# A nanobody against Listeria prophage P1 protein 11

The target was prophage P1 protein 11, a phage transcription regulator from Listeria. The structures and outcomes here were all computed, and none was measured.

Target sequence: MNDHELIFERLYFLLRERNLTMNRLATLSGLRQSTLSSLEARPTGVPKADTIRLICQALEISVHEFLDFPPYNEVER

Starting nanobody: QVQLQESGGGLVQPGGSLRLSCAASGRISDFLAMGWFRQAPGKGREFVASILTRYDSADYTDSVKGRFTISRDNAKNTMYLQMNNLKPEDTATYYCARLVRLFGPITEGDVDHWGQGTQVTVSS

Folding the sequences together gives this model.
Amino acid sequence: MNDHELIFERLYFLLRERNLTMNRLATLSGLRQSTLSSLEARPTGVPKADTIRLICQALEISVHEFLDFPPYNEVER
Amino acid sequence: QVQLQESGGGLVQPGGSLRLSCAASGRISDFLAMGWFRQAPGKGREFVASILTRYDSADYTDSVKGRFTISRDNAKNTMYLQMNNLKPEDTATYYCARLVRLFGPITEGDVDHWGQGTQVTVSS
Repeated sequence: MNDHELIFERLYFLLRERNLTMNRLATLSGLRQSTLSSLEARPTGVPKADTIRLICQALEISVHEFLDFPPYNEVER
Repeated sequence: QVQLQESGGGLVQPGGSLRLSCAASGRISDFLAMGWFRQAPGKGREFVASILTRYDSADYTDSVKGRFTISRDNAKNTMYLQMNNLKPEDTATYYCARLVRLFGPITEGDVDHWGQGTQVTVSS
């Protein structure tokens, strides 16, 4: 998996747990739907840190919790 | 090159059950998601179910909720579809698929690799 796939799989999981749609996430985070959709559609698209922070505020988790999975929660050798 | 091969289709009476399998040639834990589509004669392929490959998270089209269960075994590189309480309207060719996008309604356009298909026939 590349960073795009890792980040978006994490995001899909968190949205599904909360029964949130992309539309609702955009509303709660103050992001445009088109911003989220275009990041998803680009195979190497990764949200910037400020985008991740707004997403995490909408999900009511910290950025640390959002990234608390491999490889982001460890140091690769 | 990813290859996907379905098995487990067949003929069953209404109310019966079948379990479909999809064997992948690569490690499915490296995929974003996998899913099942189905195609009835004269119709397009429609989404049935999806599963994330690193999380226990599944989604279903409304007509199969409560009857179908998608699962995976990453060690065997295999995805499954348990189909219970089958109805004549479930009759279709079922396709295994690798999904690359999951926002919004899932369509054929979100698939980058297809299996060959396996026939499921539910006859009264």

Numbering is sequential along each chain, with no antibody scheme applied.

The starting design sat mainly against the target helix carrying E5, F8, E9, R10, Y12, F13 and R16. CDR1 laid L32 against it, while CDR2 added packing from L52, R54 and Y55 and hydrogen bonds to the target's E9 and R16. From CDR3, R101 and L102 met the target's E40, and F103 lay among its F8, Y12, M22, L36 and E40.

Each variant was made from, and compared with, the best design so far, called the template. Mutations always refer to the nanobody.

## 1. L32F

With L32F, the predicted complex was about as tight as the template's. Leucine in CDR1 had packed against the target's E5, E9 and Y12, and phenylalanine traded E5 for F8. The nanobody's F103 meanwhile lost its packing on F8 and Y12, but gained contact with S37 and a backbone hydrogen bond to Y12. Gains and losses apparently cancelled, and leucine stayed.

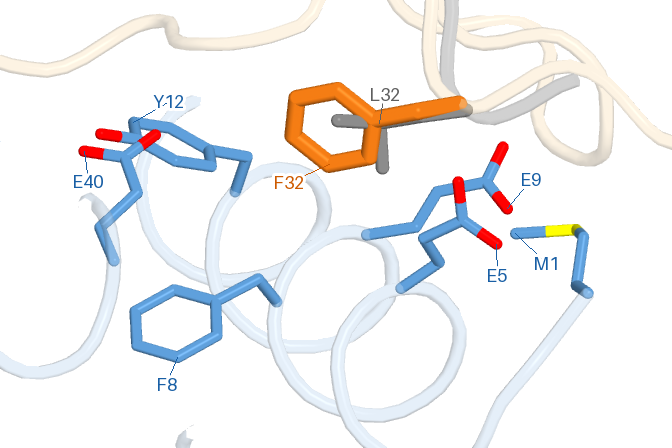
L32F, with the old side chain gray, the new one orange, and target residues including E5, F8, E9 and Y12 blue. Dashes in these pictures mark polar contacts in a single prediction; a bond that most other predictions lack is treated as absent in the text.

## 2. R101T

Predicted binding after R101T was far worse than the template's. This CDR3 arginine had rested against the target's E40, and with threonine no reliable pose emerged. A long, positive side chain suits an acidic neighbor, and threonine probably lacked both the reach and the charge.

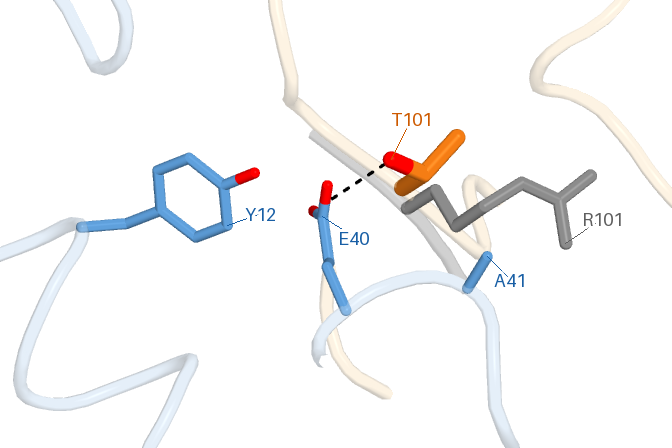
R101T beside the target's Y12, E40 and A41.

## 3. L32I

For L32I, the takeaway was improved predicted binding. Isoleucine touched the same target residues as leucine, E5, E9 and Y12, while the nanobody's F103 gained packing on the target's L15. Branching closer to the backbone may have let the neighboring loop settle better. This variant became the template.

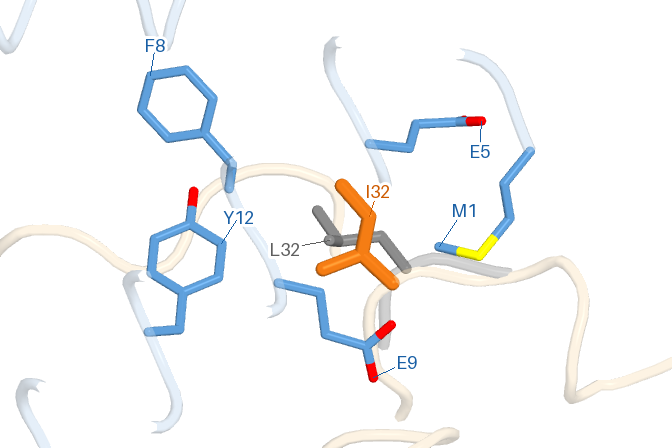
L32I with the target's E5, F8, E9 and Y12.

## 4. A58T

A58T left predicted binding about level with the template. Alanine at this CDR2 position only grazed the target's R16, as did threonine, so the added hydroxyl seemingly found little to do. Alanine was retained.

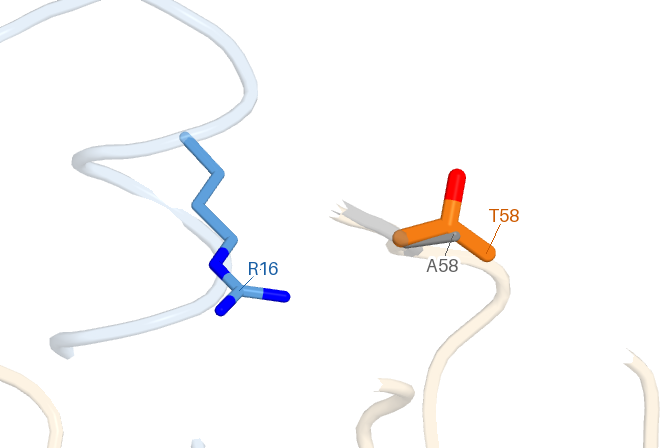
A58T near the target's R16.

## 5. F103P

With F103P, expected affinity fell sharply. The CDR3 phenylalanine had nestled among the target's F8, L11, Y12, L15, M22 and L36, and had both packed against E40 and bonded to it through the backbone. Proline merely brushed E40, and the nanobody's L102 lost its own backbone bond to that residue. Proline has neither an aromatic ring nor a backbone NH, so it probably both emptied the hydrophobic pocket and disturbed the loop.

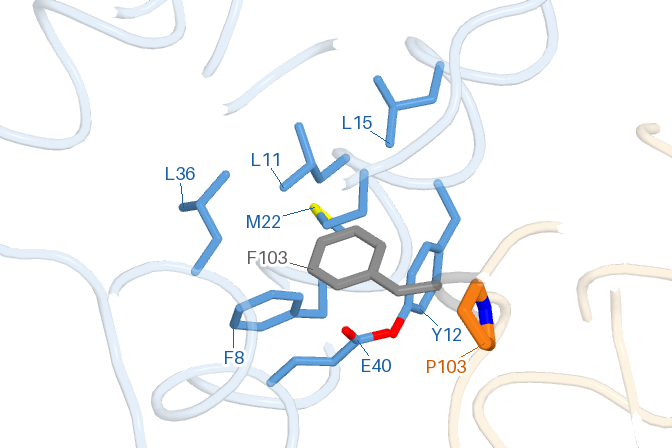
F103P among the target's F8, L11, Y12, L15, M22, L36 and E40.

## 6. L102N

The complex bearing L102N was predicted to be much looser than the template's. Leucine had packed on the target's Y12 and made backbone hydrogen bonds to Y12 and E40. Asparagine kept the packing but bonded to R16 instead, and the nanobody's S57 also gained a bond to R16. Next door, F103 left the target's F8, L11 and L36 and picked up T21. The new polar contacts apparently could not repay that displacement.

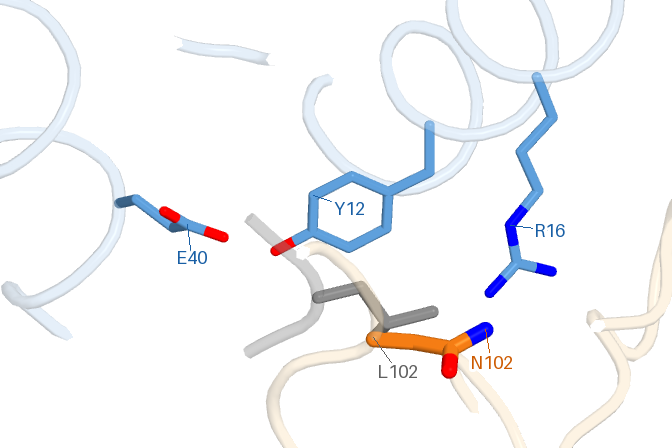
L102N with the target's Y12, R16 and E40.

## 7. S57E

Binding after S57E was predicted to be worse than the template's. The CDR2 serine had made a backbone hydrogen bond to the target's R16, whereas glutamate simply packed against F13 and R16. An acid beside arginine looks attractive, but no salt bridge appeared, and losing the backbone bond may have been the cost.

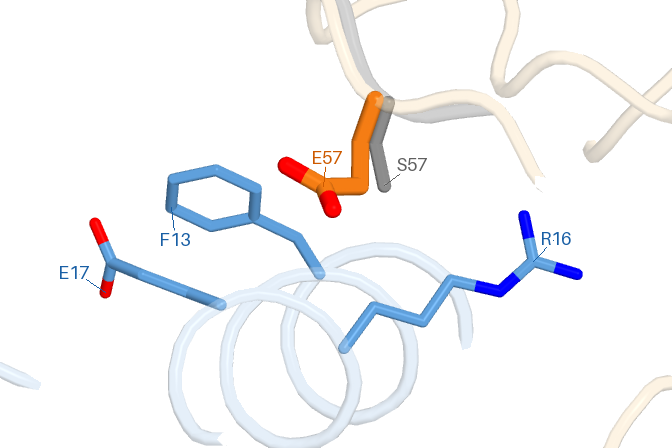
S57E near the target's F13, R16 and E17.

## 8. T53D

T53D came down to weaker predicted binding. Threonine in CDR2 had bonded to the target's E9 through both backbone and side chain. Aspartate kept only the backbone bond and put a negative charge beside the glutamate, likely turning an attraction into a repulsion.

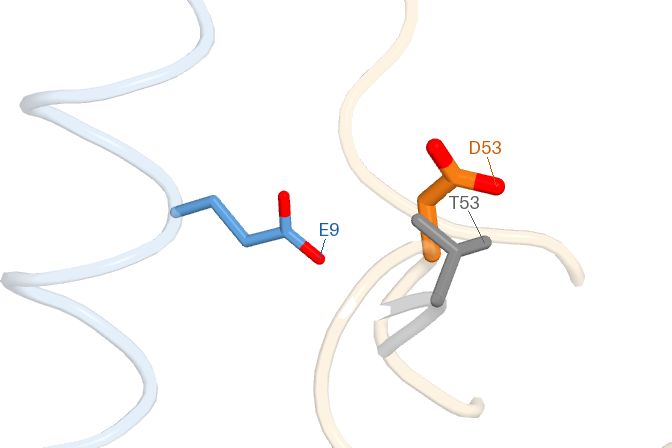
T53D beside the target's E9.

## 9. I106W

I106W brought a steep decline in predicted binding. The CDR3 isoleucine had made only glancing contact with the target's R16, yet the tryptophan variant could not be placed with confidence. So little contact does not explain the loss, though the bulky ring may have altered the loop's shape.

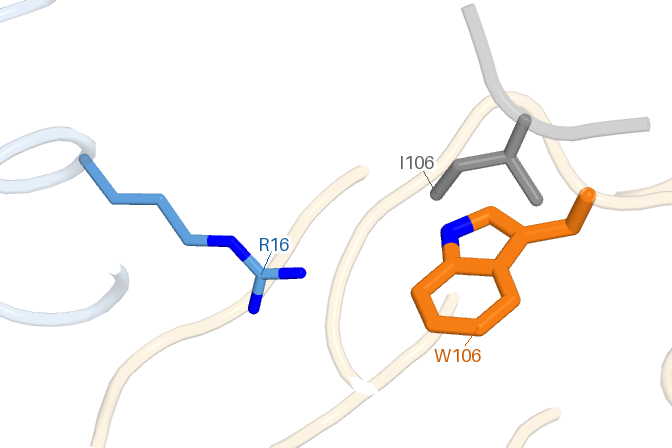
I106W near the target's R16.

## 10. R54H

With R54H, expected affinity rose. Both residues packed on the target's M1 and E9 and made a backbone hydrogen bond to E9. Arginine had also reached the backbone of the target's P70, while histidine gave that up for a side-chain bond to E9. The compact ring may have offered the glutamate a better-positioned partner. This variant, carrying both L32I and R54H, became the template.

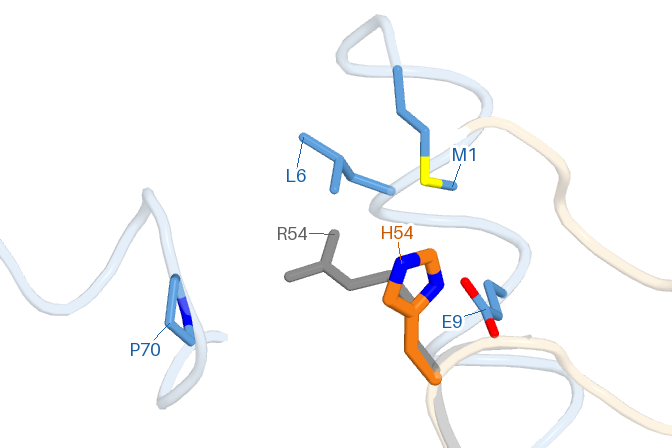
R54H with the target's M1, L6, E9 and P70.

## 11. F103P

On the new template, F103P gave a complex predicted to be looser. Proline again abandoned the target's hydrophobic pocket and hardly reached E40, and the backbone bonds from nanobody positions 102 and 103 to E40 disappeared. The penalty was less severe than before, for reasons these contacts do not reveal.

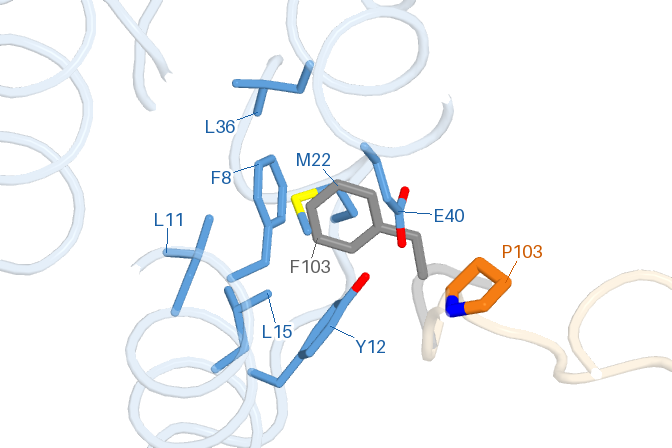
F103P among the target's F8, L11, Y12, L15, M22, L36 and E40.

## 12. Y55H

Modelled binding after Y55H was much poorer than the template's. The CDR2 tyrosine had lain against the target's E9, R10 and F13, and histidine yielded no convincing arrangement of the complex. Its smaller, more polar ring probably could not cover that surface as well.

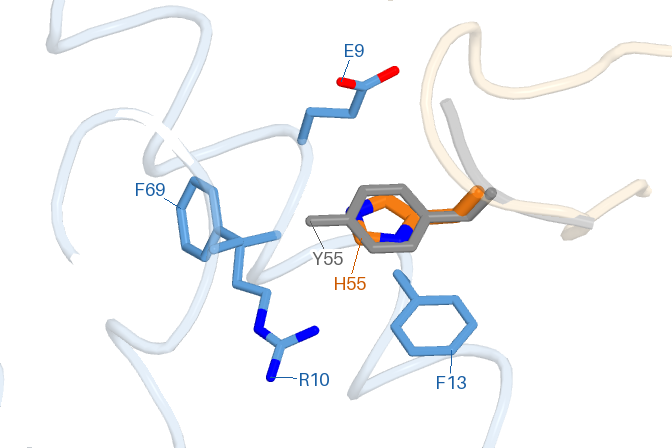
Y55H with the target's E9, R10, F13 and F69.

## 13. L102I

The upshot of L102I was a large predicted loss of binding. Isoleucine still packed on the target's Y12 but lacked leucine's backbone bonds to Y12 and E40, and the nanobody's F103 lost touch with the target's F8, L11 and L15. Asparagine had done similar damage, so hydrophobicity alone was seemingly not enough. Leucine's particular shape may hold the loop where F103 can enter its pocket.

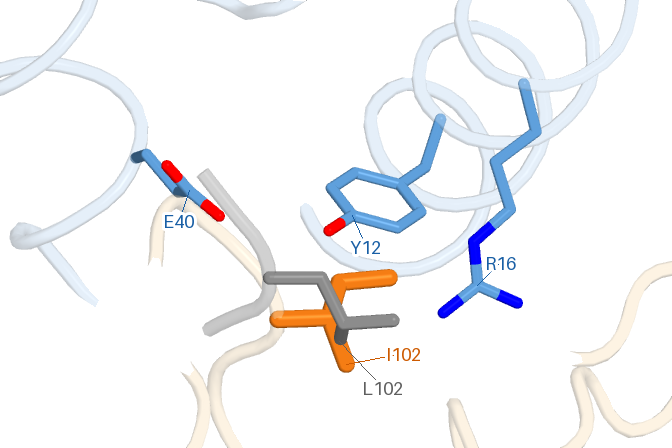
L102I with the target's Y12, R16 and E40.

## 14. L52V

L52V cut predicted binding far below the template's. This CDR2 leucine had packed against the target's E9, Y12 and F13, and with valine the binding mode became uncertain. The shorter side chain may have left a gap against the two aromatic rings.

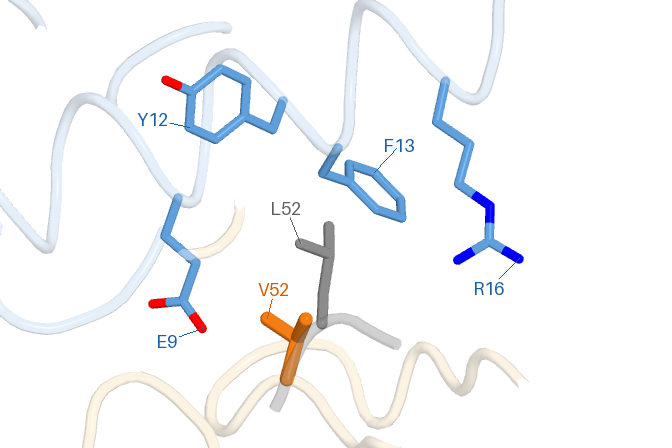
L52V with the target's E9, Y12, F13 and R16.

## 15. L52Y

With L52Y, expected affinity dropped steeply. No dependable pose replaced leucine's fit against the target's E9, Y12 and F13. Tyrosine may have been too large where valine was too small, which suggests a space closely matched to leucine.

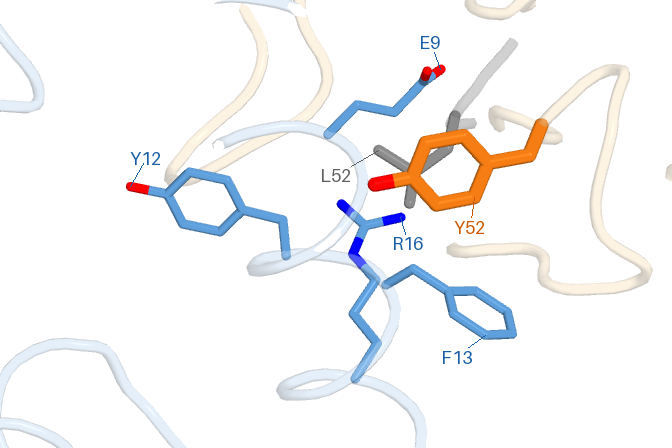
L52Y with the target's E9, Y12, F13 and R16.

## 16. Y55P

The complex bearing Y55P was predicted to be far looser than the template's, and its geometry was left in doubt. Proline removed the ring that had covered the target's E9, R10 and F13, and may also have strained CDR2. Together with the histidine result, this suggested a need for tyrosine's broad aromatic face.

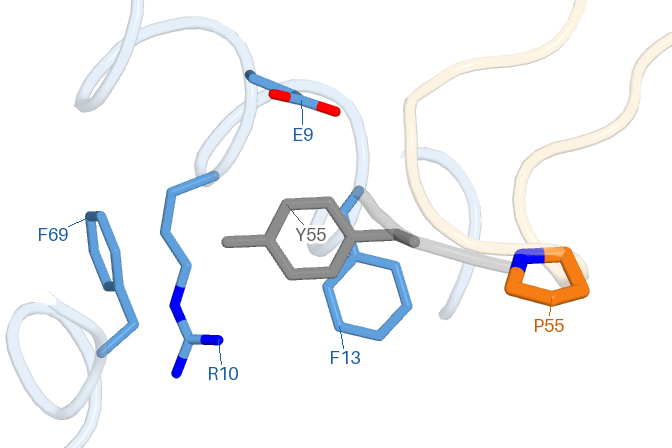
Y55P laid onto the earlier design's pose, with the target's E9, R10, F13 and F69.

## 17. I106Y

Predicted binding after I106Y was much worse than the template's. As with tryptophan, no trustworthy complex was obtained, although isoleucine had scarcely met the target's R16. The contacts leave this unexplained, but both results would fit a role for isoleucine in shaping CDR3 that large aromatics cannot fill.

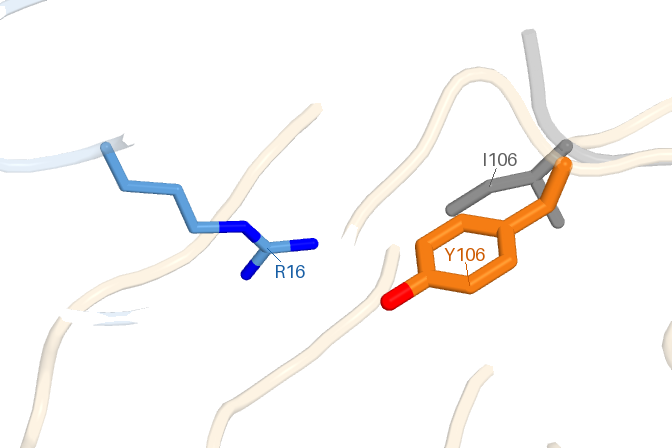
I106Y laid onto the earlier design's pose, near the target's R16.

## What this target wants from a binder

The best design carried L32I and R54H. It had a confidently modelled interface and was predicted to bind far better than the starting nanobody.

Final nanobody: QVQLQESGGGLVQPGGSLRLSCAASGRISDFIAMGWFRQAPGKGREFVASILTHYDSADYTDSVKGRFTISRDNAKNTMYLQMNNLKPEDTATYYCARLVRLFGPITEGDVDHWGQGTQVTVSS

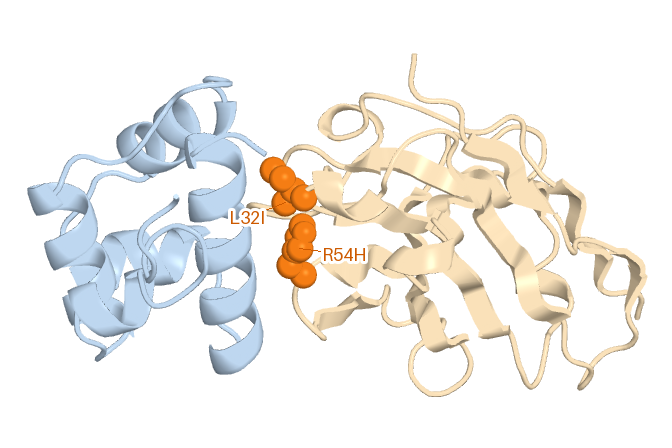
The whole final complex, with the target pale blue, the nanobody pale orange, and the side chains that differ from the start as orange spheres.

The predictions favored a CDR3 that seated F103 in the target's pocket of F8, L11, Y12, L15, M22 and L36. They also favored leucine at 102, with its backbone bonded to the target's Y12 and E40, and the long, basic R101 against E40.

Along the target's helix, they favored close-fitting nonpolar side chains: isoleucine at 32, leucine at 52 and tyrosine at 55. The target's E9 was best served by histidine at 54 and the uncharged threonine at 53. Its R16 was held by the nanobody's S50 and the backbone of S57, while position 58 tolerated alanine or threonine.

The predictions argued against acids at 53 or 57, proline at 55 or 103, a smaller ring at 55, resizing L52, shortening R101 and large aromatics at 106. Even a conservative swap needed care, since leucine to isoleucine improved modelled binding at 32 and greatly weakened it at 102.